A nanobody against a Xanthomonadales thioesterase domain-containing protein

The starting design is a 123-residue nanobody (VHH) that lays its CDR3 along a beta strand of the target, a thioesterase domain-containing protein from Xanthomonadales. All structures and effects described here come from computation, and none has been confirmed by experiment.

Target sequence: MTRVVFETVLEVRWRDLDAFNHVNNASYLGYIEEARVRWFKSLSHDWAGETAAPIMAAVAVNYRRPINWPETVRVELFAERIGGKSLTLGHRILAAGDEATLYCDGHTVLVWVDRGGQSVPLPENVRAACA

Starting design: QVQLQESGGGLVQAGGSLRLSCTASGRTFSDYDMGWFRQAPGKEREFVATVFVRVNVEDYADSVKGRFTISRDNAKNTVYLQMNSLKPEDTAVYYCAAFRAQVIGPGDFYAYWGQGTQVTVSS

Backbone model:
Amino acid sequence: MTRVVFETVLEVRWRDLDAFNHVNNASYLGYIEEARVRWFKSLSHDWAGETAAPIMAAVAVNYRRPINWPETVRVELFAERIGGKSLTLGHRILAAGDEATLYCDGHTVLVWVDRGGQSVPLPENVRAACA
Amino acid sequence: QVQLQESGGGLVQAGGSLRLSCTASGRTFSDYDMGWFRQAPGKEREFVATVFVRVNVEDYADSVKGRFTISRDNAKNTVYLQMNSLKPEDTAVYYCAAFRAQVIGPGDFYAYWGQGTQVTVSS
């Protein structure tokens, strides 16, 4: 079974909503991305200066129920598959106050590339955090 | 729907080679990342190799890197696993898998799996 490698809590912003008090579908990707960036920052004090960067090779986002404002969500990330140069990073978006309430699940496949666009091995700190 | 059929397994001496094939039928093959996984008796299924269609990148488990090569032939809806320098620890049932490269919406089906093909490497 998969292990949670990172979690964070995010407040839904008014600007995230559509006209019907539902978080816009695109904003779900934003929450997942924010969690992922916070995770990478937690692994390196100078993560922005890295010579290799992850790019999104694949994505699955399953909307389970609408998120309304006001709300606070918890985003969980977990390592589903670890390759030589790819990571399949699962996610769940839950109500922060009620872990039985699942808003979204899915995964993002990340492939690491250098500045020239060539695929490179997973950074050692990322690999270690997923082991 | 994607239906997967593996072939090419068998018995081979250590140091030998095999080529596995997996043919996809039904839907468009180009929407799917294709991969190979294996399961030895008493062990969990493990990742072997994947080709990511949207970025055209191949990736491998460390245990097979340099010995195995994944490739695809879109005209035949077929993905291959060329296995060289085989070792007894490569003995397993090999499964082909197809994963949708992009799924956005109220769905929860991500993957199709083949029935598997046995590879046995004798010492």
């Amino acid at each position: 079974m998969t292990r949670v490698v990172f979690e964070t809590v995010l407040e839904v912003r008014w600007r995230d909503l559509d006209a019907f008090n539902h978080v816009n579908n695109a904003s779900y990707l934003g929450y997942i991305e924010e969690a992922r960036v916070r995770w990478f920052k937690s692994l390196s004090h100078d993560w922005a200066g890295e010579t290799a960067a992850p790019i999104m090779a694949a994505v699955a986002v399953n909307y389970r129920r609408p998120i309304n404002w006001p709300e606070t969500v918890r985003v969980e990330l977990f390592a589903e598959r670890i390759g030589g140069k790819s990571l399949t990073l699962g996610h769940r978006i839950l109500a922060a106050g009620d872990e039985a309430t699942l808003y979204c699940d899915g995964h993002t496949v990340l492939v690491w590339v250098d500045r020239g666009g060539q695929s490179v091995p997973l950074p050692e700190n990322v690999r270690a955090a997923c082991a | 729907q994607v239906q997967l059929q593996e072939s090419g397994g068998g018995l081979v001496q250590a140091g030998g080679s095999l080529r596995l094939s997996c043919t996809a039928s039904g839907r468009t093959f180009s929407d799917y990342d294709m991969g190979w996984f294996r399961q030895a008796p008493g062990k969990e299924r493990e990742f072997v190799a994947t080709v990511f269609v949207r970025v055209n990148v191949e990736d491998y488990a460390d245990s097979v890197k340099g010995r195995f090569t994944i490739s695809r032939d879109n005209a035949k809806n077929t993905v291959y696993l060329q296995m060289n320098s085989l070792k007894p620890e490569d003995t397993a049932v090999y499964y082909c898998a197809a994963f949708r490269a992009q799924v956005i919406g109220p769905g929860d089906f991500y993957a199709y799996w083949g029935q598997g093909t046995q590879v046995t490497v004798s010492s």

Numbering is sequential along each chain and follows no antibody scheme. In CDR3, A101, V103 and G105 form backbone hydrogen bonds with target V59, V61 and Y63. In CDR2, F52, V55 and V57 cover a largely nonpolar patch that includes target I55, A57, V109 and V111, while D59 meets the target's G83–S86 turn. Framework residues F37 and F47 rest against target R81.

Each candidate is compared with the reference, the best design up to that point. Mutations are always in the binder.

1. Q102M and D108S, both in CDR3, together raise predicted affinity. M102 lies against target V59 as the glutamine did, offering a less polar side chain to a nonpolar neighbor. S108 gives up the aspartate's salt bridge to target R64 and only grazes target N62. The pair gains despite that loss, but neither mutation can be credited separately. This candidate becomes the reference.

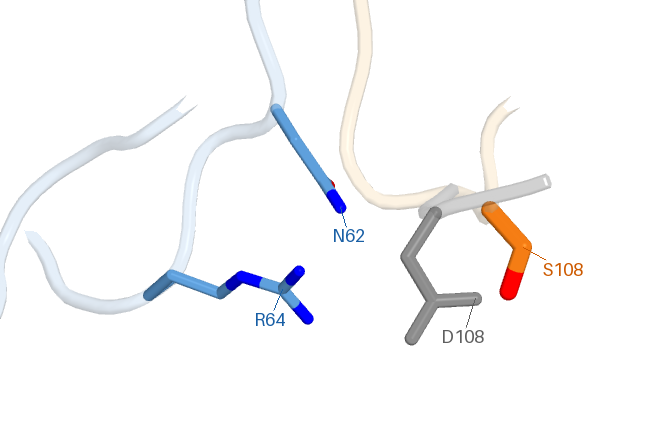
D108S beside target N62 and R64, with the old side chain in gray, the new one in orange and target residues in blue. Each close-up shows one of several predicted models, with close polar atoms joined by dashes; the text follows the consensus of the predictions, so the two can differ.

2. With D33R in CDR1, predicted affinity falls sharply. D33 only brushes target A58, and the arginine variant cannot be placed on the target with confidence. A long, positive side chain may be hard to fit here, though such a faint original contact does not explain so large an effect. The reference stands.

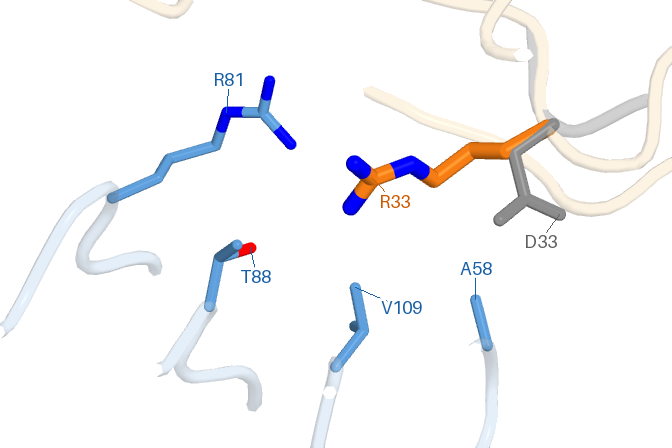
D33R laid onto the earlier design's pose, near target A58, R81, T88 and V109.

3. D33P in CDR1, combined with F109W in CDR3, is computed to be strongly unfavorable. In the reference, D33 skims target A58 and F109 sits against target A60; the candidate has no reliable pose. Proline constrains the backbone and tryptophan needs more room than phenylalanine, so either could be responsible. Both are dropped.

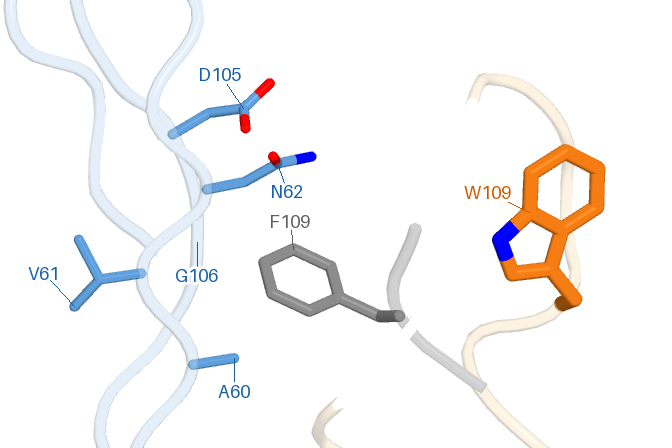
F109W laid onto the earlier design's pose, near target A60, V61, N62, D105 and G106.

4. The predicted effect of D59T in CDR2 with A101Y in CDR3 is strongly negative. D59 hydrogen-bonds to the backbone of target G84, K85 and S86 and to the S86 side chain, while A101 pairs backbone to backbone with target V59. No dependable arrangement emerges for the candidate. Threonine may be unable to reproduce those bonds, and tyrosine may crowd the strand pairing, but the two effects cannot be separated. Neither is kept.

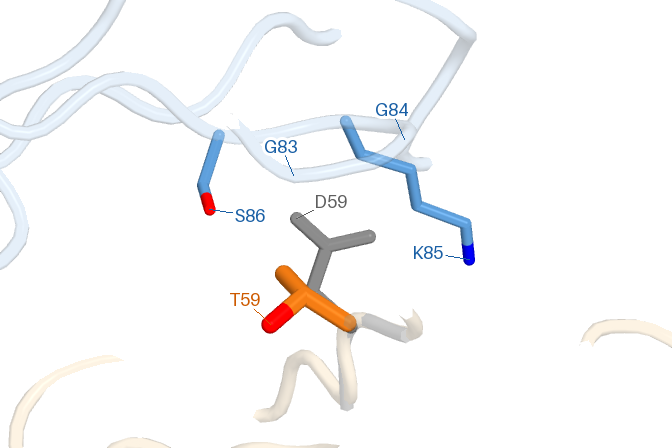
D59T laid onto the earlier design's pose, with target G83, G84, K85 and S86.

5. M102E in CDR3 leaves predicted affinity about the same. Glutamate lies against target V59 just as methionine does. Tolerance of a charge suggests that the side chain is partly exposed, with its tip contributing little. The reference keeps M102.

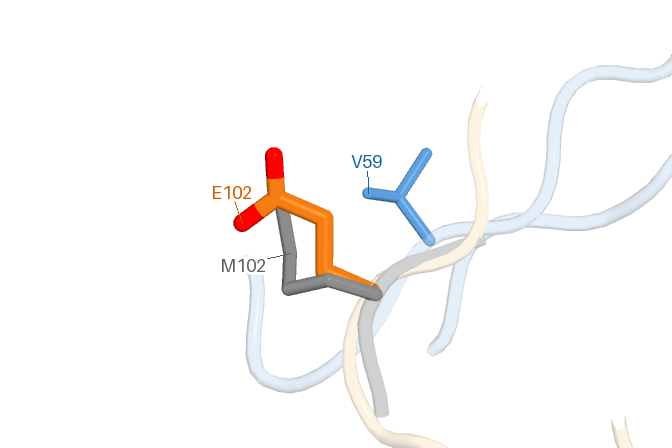
M102E next to target V59.

6. D59K in CDR2 lowers predicted affinity greatly. The aspartate's hydrogen bonds to target G84, K85 and S86 give way to a complex that cannot be modelled confidently. Backbone NH groups in a turn often cradle a carboxylate, and lysine's ammonium group cannot accept hydrogen bonds from them, which is a likely cause. D59 stays.

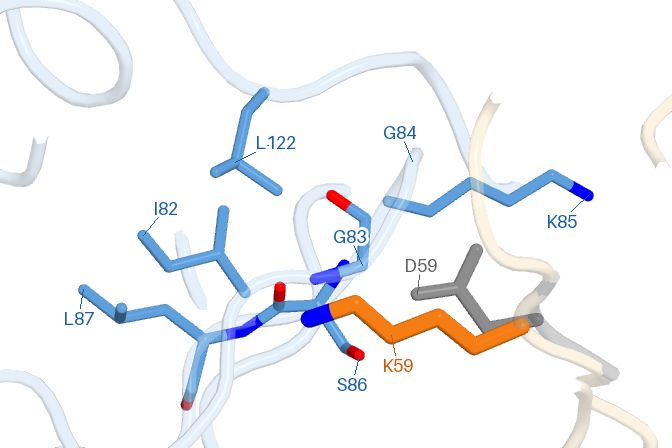
D59K laid onto the earlier design's pose, with target I82 through L87 and L122.

7. A101D in CDR3 is computed to be highly unfavorable. A101 pairs with target V59 through its backbone, and with aspartate the pose becomes uncertain. Such bonds need no particular side chain, so the trouble probably lies in fitting a larger, charged group where the strands approach closely. A need for a small residue would also fit the result with A101Y, although that mutation was not made alone. The alanine is retained.

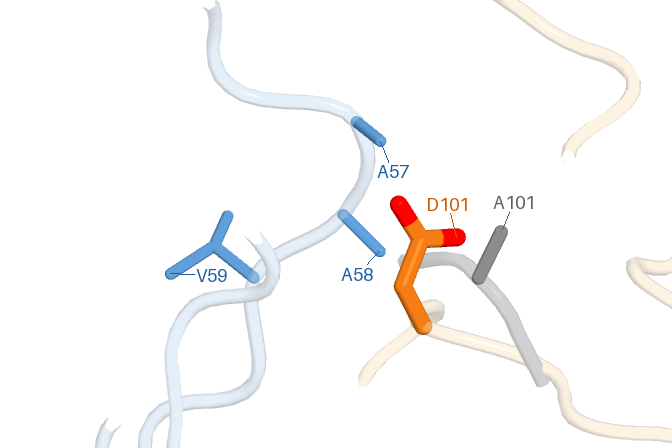
A101D near target A57, A58 and V59.

8. For V103M in CDR3, the predicted effect is roughly neutral. Like valine, methionine keeps the backbone hydrogen bonds to target V59 and V61 and rests on target A60. There seems to be room for a longer side chain, but length alone brings no clear benefit. The reference is unchanged.

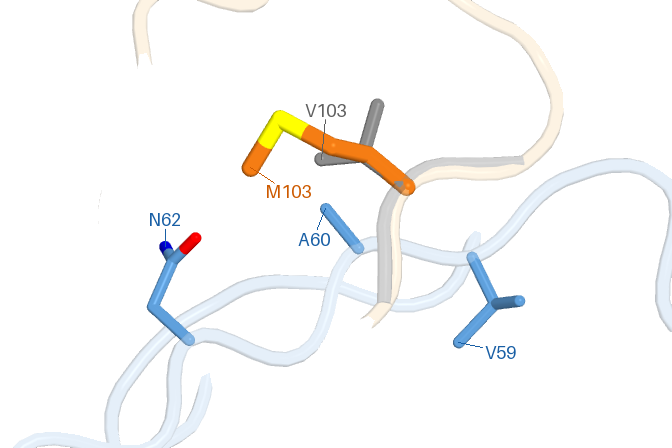
V103M with target V59, A60 and N62.

9. V103F in CDR3 has a positive predicted effect. The residue's own contacts are unchanged: backbone bonds to target V59 and V61, and packing against target A60. Nearby, binder F109 gains a backbone hydrogen bond to target N62. A broad, rigid ring may cover the small alanine and settle the loop better than valine or methionine can. F103 joins the reference.

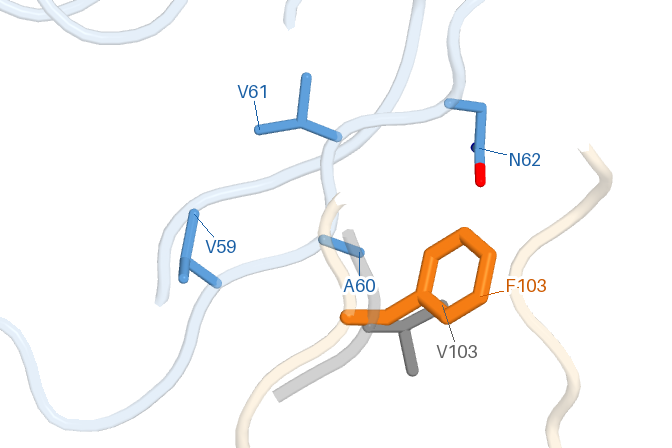
V103F with target V59, A60, V61 and N62.

10. Predicted affinity falls steeply with F52W in CDR2. F52 nestles among target A57, S86, V109 and V111, whereas the tryptophan variant has no trustworthy pose. This mostly nonpolar site appears to suit a phenyl ring and to lack space for the larger indole. F52 is kept.

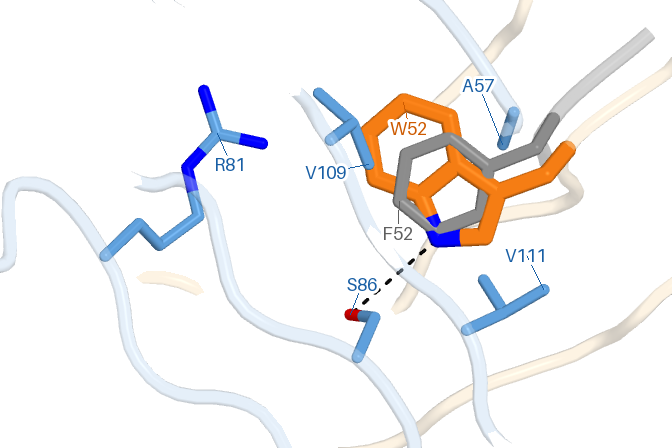
F52W among target A57, R81, S86, V109 and V111.

11. G107I in CDR3 is computed to be unfavorable. The glycine lightly touches target N62, Y63 and R64, while the isoleucine just reaches target A60 and G106. Binder Y110 gains contact with target H107, but binder G105 loses its backbone bond to target Y63. Binder I104 also parts from target V61, and binder V57 from target K85. Glycine probably allows a loop shape that a branched residue resists, and it remains in the reference.

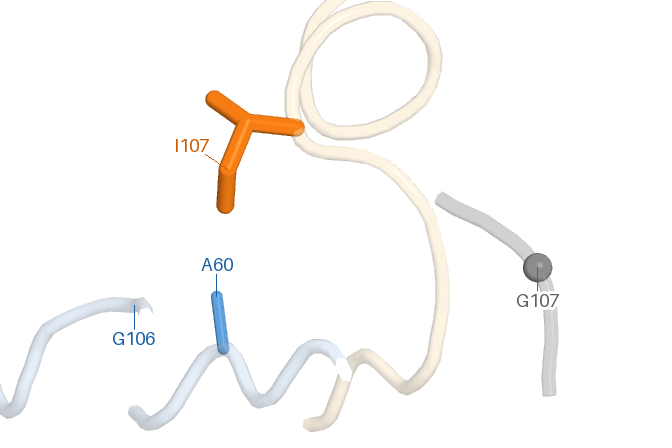
G107I near target A60 and G106, with the old binder laid onto the new pose.

12. D59N in CDR2 brings a large fall in predicted affinity. In place of the aspartate's network with target G84, K85 and S86, there is no confidently placed interface. Asparagine is nearly the same size, but it is neutral and replaces an accepting oxygen with a donating NH2. The turn therefore seems to need the carboxylate itself, consistent with the threonine and lysine results. The mutation is discarded.

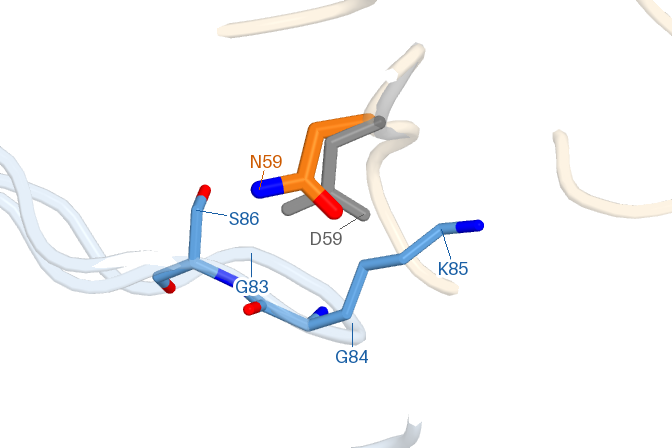
D59N laid onto the earlier design's pose, with target G83, G84, K85 and S86.

13. D33T in CDR1 has a strongly negative predicted effect. D33 makes only glancing contact with target A57 and A58, yet the threonine variant's placement is unreliable. Threonine is small, so bulk cannot account for every substitution tried here. The aspartate may support the binder's own loops or its charge balance, but the contacts do not settle this. D33 stays.

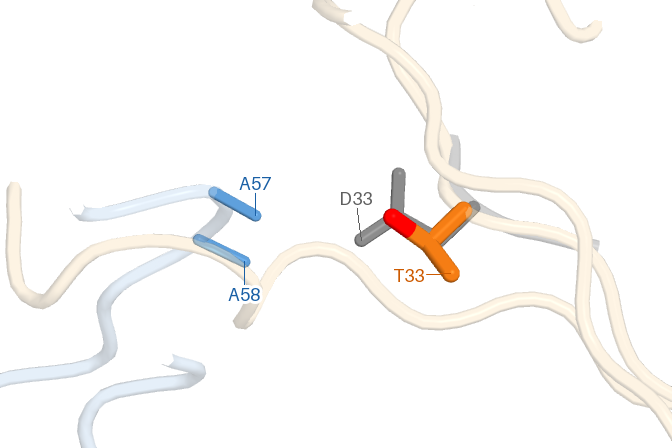
D33T laid onto the earlier design's pose, near target A57 and A58.

14. D59R in CDR2 is computed to be very unfavorable. The reference aspartate is tucked against target G83 through S86, and no convincing pose is found with arginine. Like lysine, arginine is long, positive and a hydrogen-bond donor, at a site that appears to want a compact, negative acceptor. The reference stands.

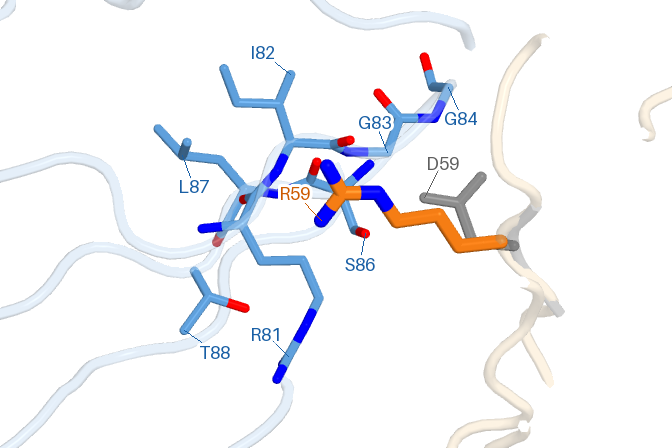
D59R laid onto the earlier design's pose, with target R81, G83, G84, S86 and T88.

15. With V57M in CDR2, predicted affinity falls a long way. Valine touches target K85, V111 and S119, and methionine keeps only S119. Binder V55 also loses target I55, and binder F109 loses both its packing on target A60 and its bond to target N62. Binder Y110 gains a contact with target N62. The flexible, unbranched side chain may seat poorly against V111 and shift the wider interface. It is not carried forward.

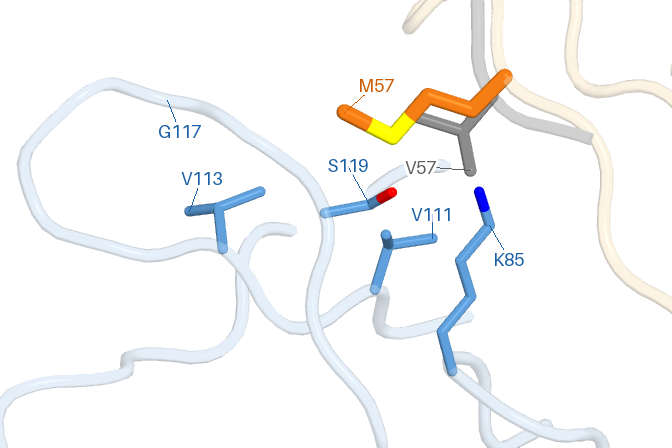
V57M with target K85, V111, V113, G117 and S119.

16. The predicted effect of I104D in CDR3 is severely negative. I104 lies against target V61 and Y63, and the aspartate variant cannot be positioned with any certainty. A carboxylate on this hydrophobic surface would probably shed water without finding a compensating partner. I104 is retained.

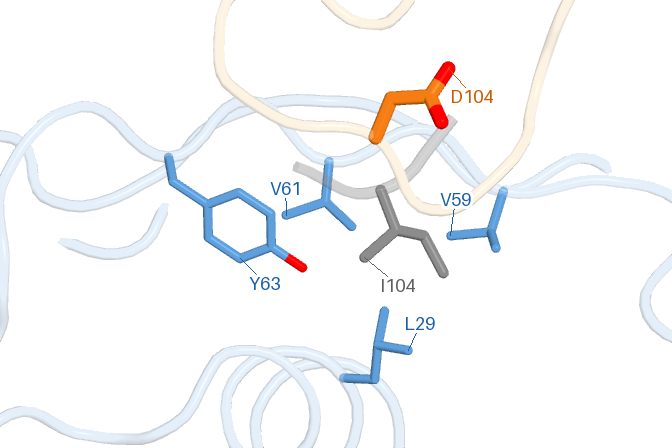
I104D near target L29, V59, V61 and Y63.

17. F103S and I104L, both in CDR3, together lower predicted affinity. S103 preserves the backbone bonds to target V59 and V61 and the contact with target A60. L104 still touches target V61 but, unlike isoleucine, misses Y63. Binder F109 loses the bond to target N62 that appeared with F103. Losing the ring and reshaping residue 104 could each contribute, and neither mutation is kept.

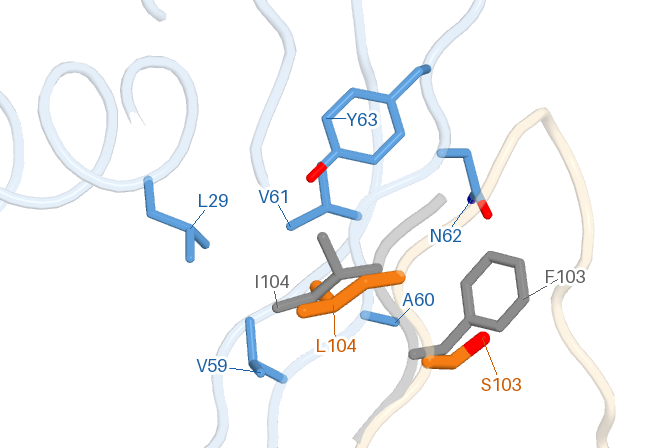
F103S and I104L with target L29 and V59 through Y63.

18. V57I in CDR2 raises predicted affinity. Isoleucine keeps the valine's contacts with target V111 and S119 and gives up the one with K85. The contacts alone do not explain the gain. Isoleucine retains the beta branch that methionine lacks and adds a carbon to valine, so it may fill the space beside V111 more snugly. This candidate becomes the reference.

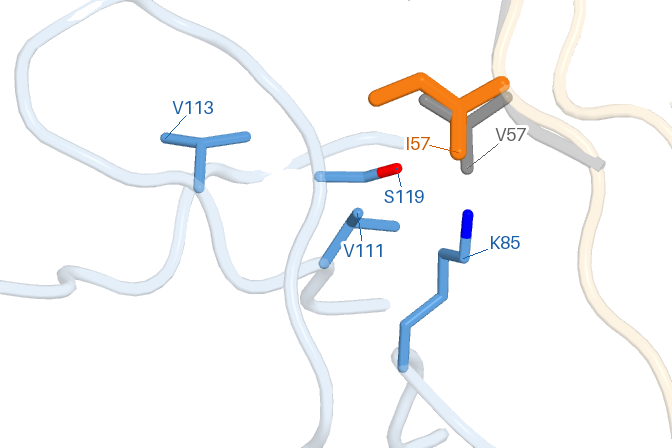
V57I with target K85, V111, V113 and S119.

The best design overall is candidate 18, which carries V57I, Q102M, V103F and D108S. Its predicted affinity is far above that of the starting design, and its interface is modelled with confidence.

Final design: QVQLQESGGGLVQAGGSLRLSCTASGRTFSDYDMGWFRQAPGKEREFVATVFVRVNIEDYADSVKGRFTISRDNAKNTVYLQMNSLKPEDTAVYYCAAFRAMFIGPGSFYAYWGQGTQVTVSS

The CDR3 strand pairing and the D59 network persist. In this model, binder S108 hydrogen-bonds to target R64, binder F109 rests against target A60 and H107, and framework D62 forms a salt bridge with target R127.

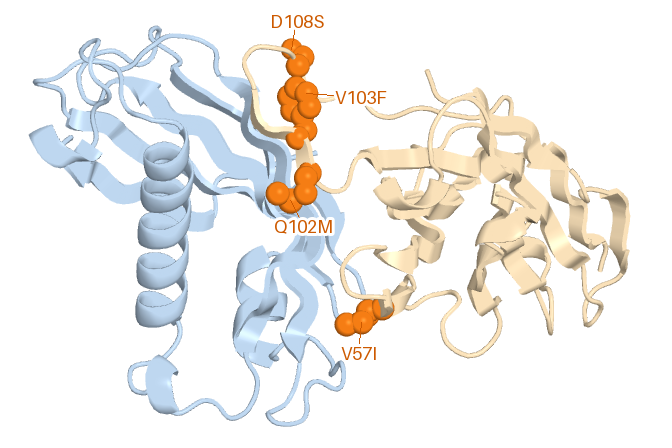
The whole final complex, with the target in pale blue, the binder in pale orange and side chains that differ from the start as orange spheres.

For this target, the predictions favor a CDR3 that pairs along the V59–Y63 strand. On the binder, that means a small alanine at 101, phenylalanine at 103 over target A60, hydrophobic isoleucine at 104 against target V61 and Y63, and glycine at 107. Position 102 tolerates methionine or glutamate, and a salt bridge from 108 appears dispensable. In CDR2, the predictions favor aspartate at 59 for the target's G83–S86 turn, with phenylalanine at 52 and isoleucine at 57 against target V111. They argue against replacing binder D59 or D33, placing aspartate at 101 or 104, and using tryptophan at 52, methionine at 57 or isoleucine at 107.